# Mutating a minibinder against an OsmC family peroxiredoxin

The target is an OsmC family peroxiredoxin from Chloroflexota.

Target sequence: MSERVVVYQDKSFRTSFRAADPNEEDNSIIETVMHLHNLTPYGMLLASLGACTAIVVNTYARNHGIPLRGISVDSAYERVFADDCEDCDIENNYEEVIREKVEFEGDLDESQLKRLHKVVKACSVRRLLENGIRVISD

Starting binder: SEEERDKFLQLLAAMGYYLLKAAAANDDDEDFEYFKKMFQFANNLLKKSKNPKVRKKAEEAEKDFDKVVKAYEEYKAAQ

Predicted structure:
Amino acid sequence: MSERVVVYQDKSFRTSFRAADPNEEDNSIIETVMHLHNLTPYGMLLASLGACTAIVVNTYARNHGIPLRGISVDSAYERVFADDCEDCDIENNYEEVIREKVEFEGDLDESQLKRLHKVVKACSVRRLLENGIRVISD
Amino acid sequence: SEEERDKFLQLLAAMGYYLLKAAAANDDDEDFEYFKKMFQFANNLLKKSKNPKVRKKAEEAEKDFDKVVKAYEEYKAAQ
């Protein structure tokens, strides 16, 4: 089962969401999400990451006069094998990550692109995910 | 721990907040109501946290949330 959500936001903050079918192994095919509340829990997490990133970047660009026409945030859940164990039990040797690819649309110079790339990291959903959340059972 | 419960609720509130803003921008009433409830569920629990810093952040987040809801409701009433 693979999860992938592509979020696109234009300069007017209109936001589109496309998601892979969570029941398909191939996540290269993505279709328009009509209602976000119909996403799986993990799909909703990916959508929120993309929306948070897009909103923060778009807000920054507007406040600083950067001519951003749109932003695309492509997020996918992945399992990554540990480098040093090719024959080990797969469940014991996977790391789980979210891979994010951000693309900016607009007549942007290199300085503006570098600024927008830094702003991507200001998203609160990203910070909460990167800081980790442990589940401790009593 | 209560700290880790608070971090989870803060994530859930942030998810609700940003998806609420996206739903508002898209004029999507169903998603707006859904994510409004998601934010309220998580943030109301955060306002009762034993940690005063968490409570303060939750009160501040509620002000931002209220602005989004008020703006959307005014927009809908003007249509």

Every structure and binding effect described here is a computed prediction, not a measurement.

## Round 1: L11E/D28S

Does L11E/D28S leave the binder's predicted affinity intact?

Result: No, it drops.

Binder Leu11, on helix 1, rests against the target's Leu45, Leu128, Leu129 and Ile133, while loop residue Asp28 only grazes the target. The variant cannot be placed reliably. Burying a charge among greasy side chains is the likelier problem, though the mutations come together.

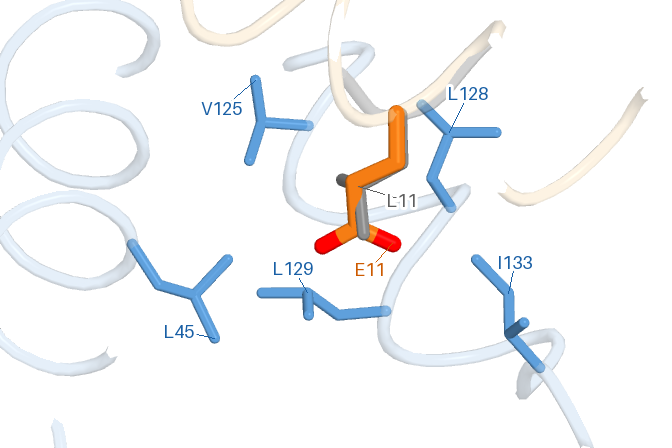
L11E beside target Leu45, Leu128, Leu129 and Ile133, with the old side chain gray, the new one orange and target residues blue. Only one of the repeated predictions is pictured each time, with dashes for its possible hydrogen bonds; the discussion ignores those that don't recur across predictions.

## Round 2: Q10W/D31V

If built, would Q10W/D31V outbind the parent sequence?

Result: Probably not; it is predicted to fall short.

Binder Gln10 leans on target Leu128. Asp31, on helix 2, hydrogen-bonds to the target's His37 and the backbone of Leu36 and His37. Valine's side chain cannot make those bonds, which may explain why no clear binding mode emerges, although the bulky tryptophan could contribute.

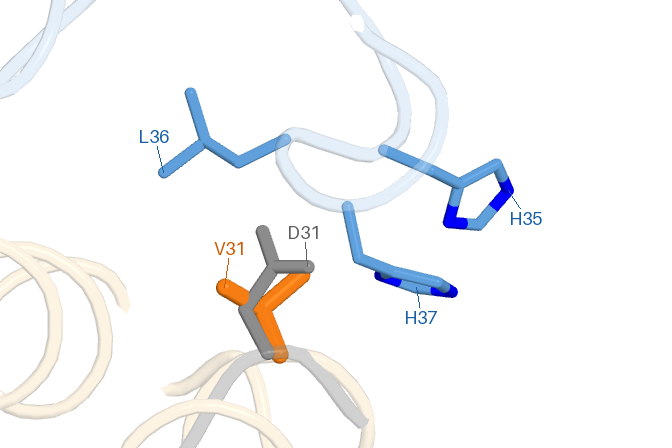
D31V near target His35, Leu36 and His37.

## Round 3: Q10R/N26E/D31E

Should I expect Q10R/N26E/D31E to boost binding?

Result: No, expect a steep decline.

Besides changing Gln10, this alters two polar anchors on the binder: Asp31, and Asn26, which hydrogen-bonds to the backbone of target Thr15. The pose becomes uncertain. Glutamate keeps aspartate's charge but reaches farther, so geometry may matter, though no single mutation can be blamed.

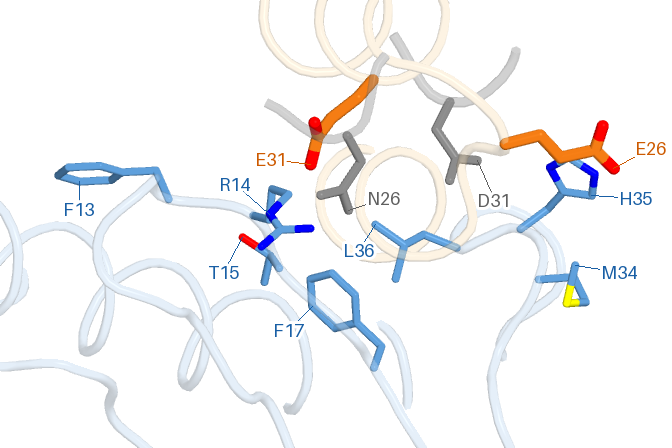
D31E and N26E, laid onto the parent's pose, near target Thr15, Phe17, His35 and Leu36.

## Round 4: Y18W

For predicted binding, is Y18W an upgrade or a downgrade?

Result: An upgrade.

Binder Tyr18, on helix 1, lies against target Cys52 and Ile55. Tryptophan keeps both contacts, reaches Val56 and adds a hydrogen bond to Ser124. Its larger ring system, with an NH donor, appears to suit a hydrophobic patch with a polar edge. Y18W joins the parent sequence.

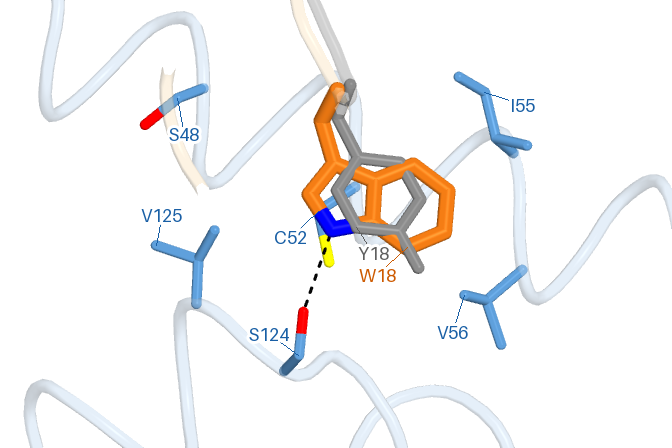
Y18W among target Cys52, Ile55, Val56 and Ser124.

## Round 5: A22L/F35I

Does modelled affinity survive A22L/F35I?

Result: No, it falls sharply.

Binder Ala22 sits against target Phe17, and binder Phe35, on helix 2, touches target Leu36 and Met44. The variant has no dependable pose. Leucine may be too big for alanine's spot, or branched isoleucine may fit poorly in place of the ring.

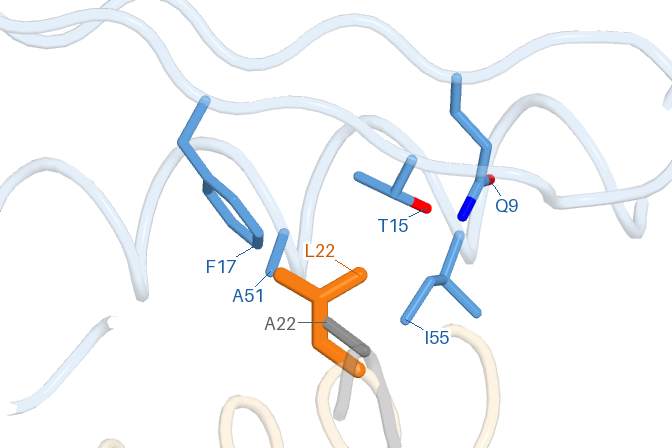
A22L near target Thr15, Phe17, Ala51 and Ile55.

## Round 6: N26K

Would an N26K variant beat the parent sequence at binding?

Result: Probably not; the prediction is weaker.

Binder Lys26 abandons target Thr15, instead touching Phe17 and Leu36 and bonding to the Met34 backbone. Binder Asp28 gains a hydrogen bond to target His35, but binder Leu19 and Ala25 lose target Phe17 and Phe13, respectively. The short amide's hold on the target's strand seems worth more than the replacements.

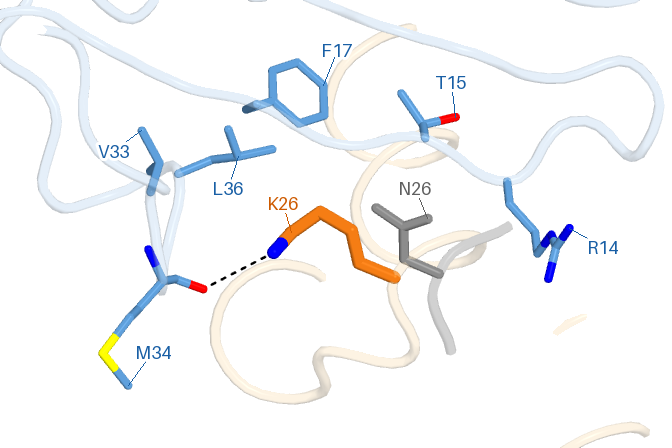
N26K near target Thr15, Phe17, Met34 and Leu36.

## Round 7: F35L

Should I expect tighter binding from F35L?

Result: No, expect about the same.

Binder Leu35 only brushes target Leu36 and loses Met44, and binder Asp31 gives up its bond to the target's His37 backbone. Meanwhile, binder Leu19 picks up target Leu36 and Met44, and binder Ala22 touches target Thr15. Neighbors apparently compensate for the missing ring. The parent keeps Phe35.

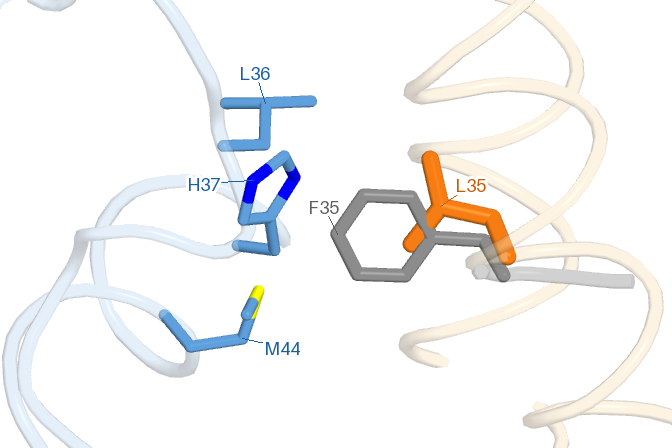
F35L beside target Leu36, His37 and Met44.

## Round 8: F8S/D28E

Is F8S/D28E a predicted step up or down for binding?

Result: A step up.

On helix 1, binder position 8 skims target Ile133 as either phenylalanine or serine. In the binder's loop, Asp28 grazes target Met34 and His35, whereas Glu28 makes no lasting contact. These contacts do not explain the gain. Both mutations carry forward.

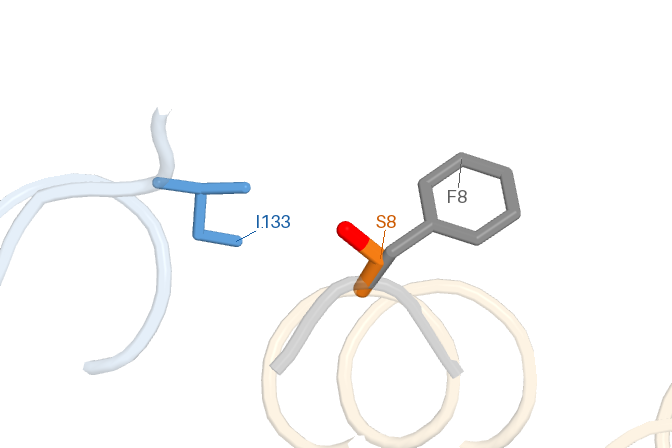
F8S near target Ile133.

## Round 9: S8V/L11F

Does S8V/L11F preserve the predicted affinity?

Result: No, it drops steeply.

Binder Val8 remains marginal, and Phe11 touches the same four target residues as Leu11. However, binder Gln10 loses target Leu128. A rigid ring may fit this patch less well than leucine and nudge the helix, though valine's lower helix propensity could also matter.

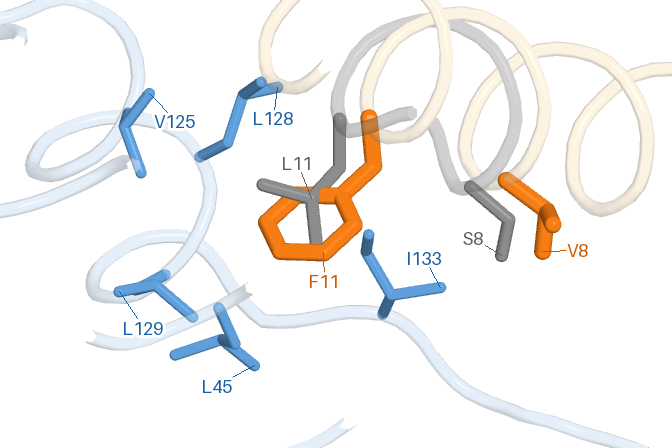
L11F and S8V near target Leu45, Leu128, Leu129 and Ile133.

## Round 10: Q10M/L19V/N26Q

Assuming Q10M/L19V/N26Q were built, would it outbind the parent sequence?

Result: Probably not; it is predicted to fall far short.

Binder Leu19, on helix 1, nestles against target Phe17, Ala47 and Ser48. Valine shortens that reach, glutamine lengthens the Asn26 anchor, and methionine replaces Gln10 beside target Leu128. Any of these could contribute to the failure to find a convincing pose.

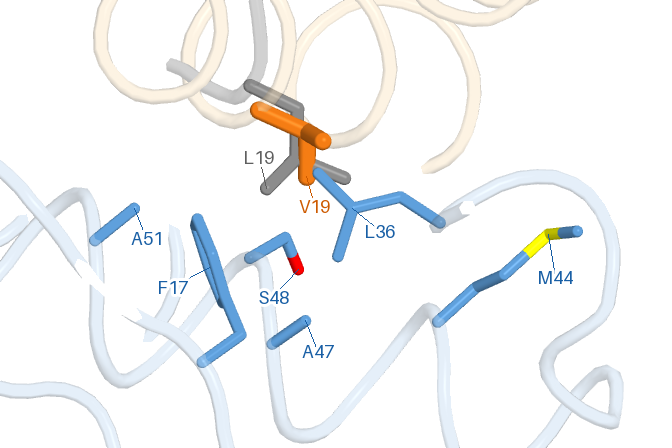
L19V near target Phe17, Ala47 and Ser48.

## Round 11: D31K/F35Y

Should I expect a binding boost from D31K/F35Y?

Result: No, expect a large decline.

Lysine reverses binder Asp31's charge and cannot accept its hydrogen bonds. Tyrosine adds a hydroxyl to the binder ring that meets target Leu36 and Met44. Either could account for the unresolved binding mode.

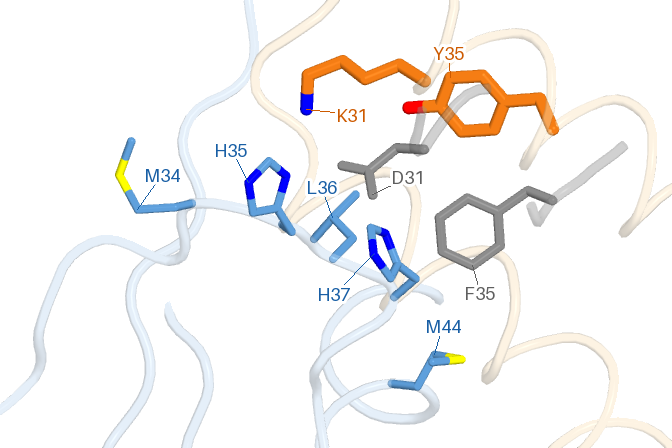
F35Y and D31K, laid onto the parent's pose, near target His35, Leu36, His37 and Met44.

## Round 12: E30M/D31L/Y34F

Does E30M/D31L/Y34F rate as a predicted binding upgrade or downgrade?

Result: A major downgrade.

All three helix 2 residues meet target His37: Glu30 and Asp31 through hydrogen bonds, and Tyr34 by packing, which extends to target Met44. The variant strips their polar groups and has no trustworthy pose. This part of the target seems to need polar partners.

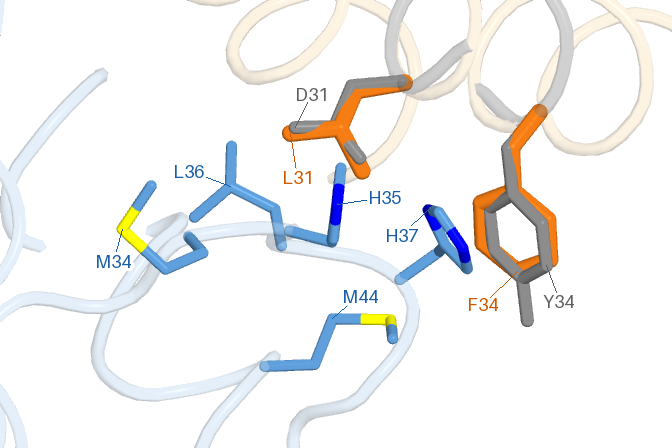
Y34F and D31L, laid onto the parent's pose, near target Leu36, His37 and Met44.

## Round 13: E30D/Y75M

Does E30D/Y75M leave the computed affinity intact?

Result: Yes, it is essentially unchanged.

The shorter binder Asp30 loses Glu30's hydrogen bond and hardly reaches target His37, suggesting that this bond is dispensable. Binder position 75, on helix 3, makes no steady target contact before or after. Neither mutation is adopted in this round.

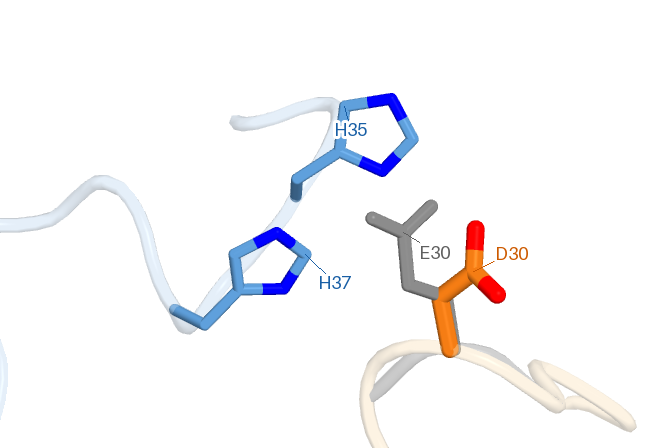
E30D near target His35 and His37.

## Round 14: E4D/M15R/F35A

If made, would E4D/M15R/F35A bind better than the parent sequence?

Result: Probably not; it is predicted to be much weaker.

On helix 1, Glu4 forms a salt bridge with target Arg134, and Met15 lies against target Met44, Leu45 and Ser48. The variant shortens the first, puts a charge at the second and removes binder Phe35's ring. No reliable pose remains, plausibly because hydrophobic packing around target Met44 suffers twice.

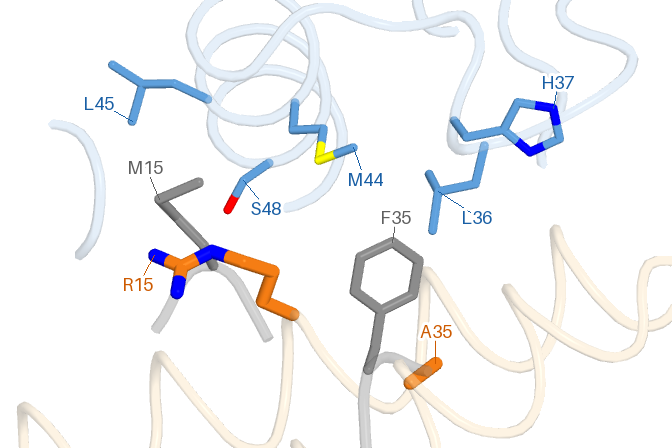
M15R and F35A near target Leu36, Met44, Leu45 and Ser48.

## Round 15: L19M

Should I expect L19M to strengthen binding?

Result: No, expect a decline.

Binder Met19 keeps leucine's contacts with target Phe17, Ala47 and Ser48 and adds Leu36, so lost contacts are not the explanation. Leucine's shape may simply fit better, and flexible methionine can cost more to hold still.

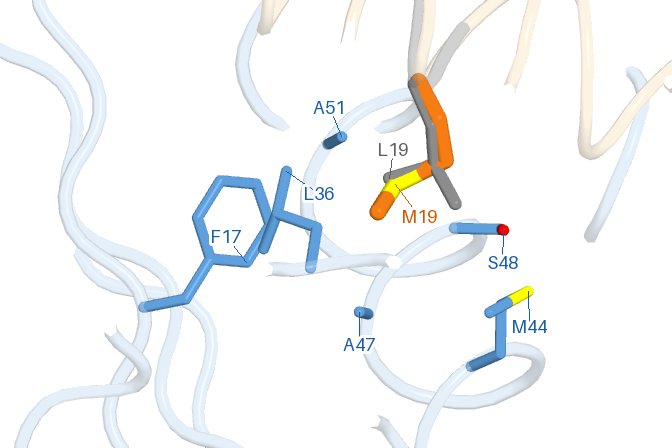
L19M among target Phe17, Leu36, Ala47 and Ser48.

## Round 16: K21L/E59K/Y75M

For modelled binding, is K21L/E59K/Y75M an upgrade or a downgrade?

Result: An upgrade.

Binder position 21, on helix 1, touches target Ile55 before and after, and leucine is a more natural partner for it than charged lysine. Positions 59 and 75, on helix 3, make no steady target contact, and binder Leu11 loses target Ile133. K21L is a plausible contributor but is never tested alone. All three mutations are kept.

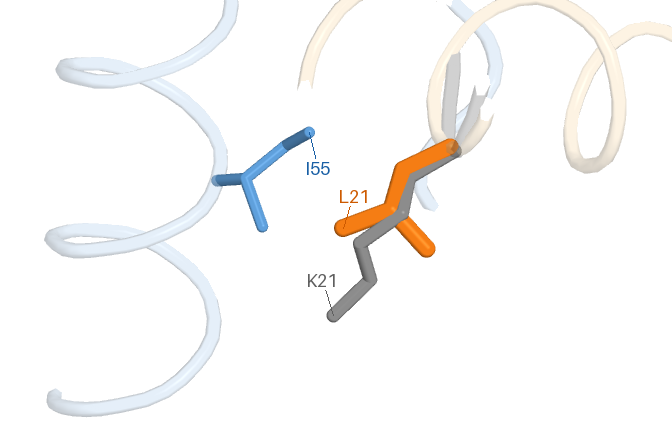
K21L beside target Ile55.

## The final design

The best design combines F8S, Y18W, K21L, D28E, E59K and Y75M. It has a confidently modelled interface and is predicted to bind far better than the starting binder.

Final binder: SEEERDKSLQLLAAMGYWLLLAAAANDEDEDFEYFKKMFQFANNLLKKSKNPKVRKKAKEAEKDFDKVVKAYEEMKAAQ

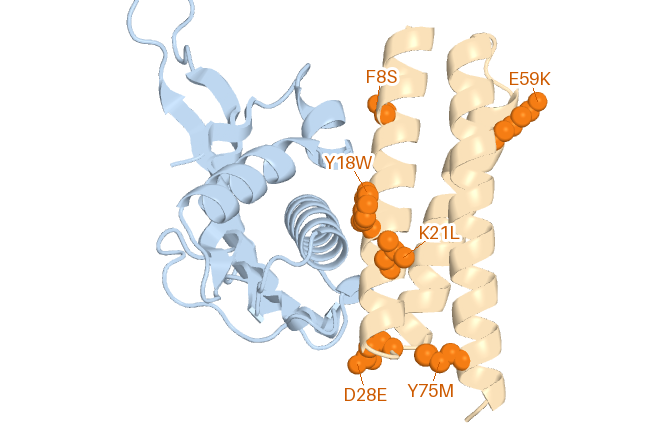
The final complex, with the target pale blue, the binder pale orange and side chains that differ from the start as orange spheres.

## What this target wants

The predictions favor a hydrophobic face on binder helix 1: Leu11 against target Leu45, Leu128 and Leu129; Met15 against Met44 and Leu45; Leu19 and small Ala22 against Phe17; and Leu21 against Ile55. Trp18 is the one improvement isolated by a single mutation, pairing broad packing with a hydrogen bond to target Ser124.

They also favor two short polar anchors: binder Asn26 for the target's Thr15 backbone, and binder Asp31 for target Leu36 and His37. Every variant replacing either fares worse, though Asp31 is only changed in combination. Nearby, binder Tyr34 covers target His37 and Met44, while position 35 accepts phenylalanine or leucine.

On this evidence, avoid charges at binder positions 11 and 15, extra bulk at 11 and 22, and longer or greasy replacements for the anchors. Nor is touching more of the target enough: Met19 gains a contact and is still predicted to bind less well.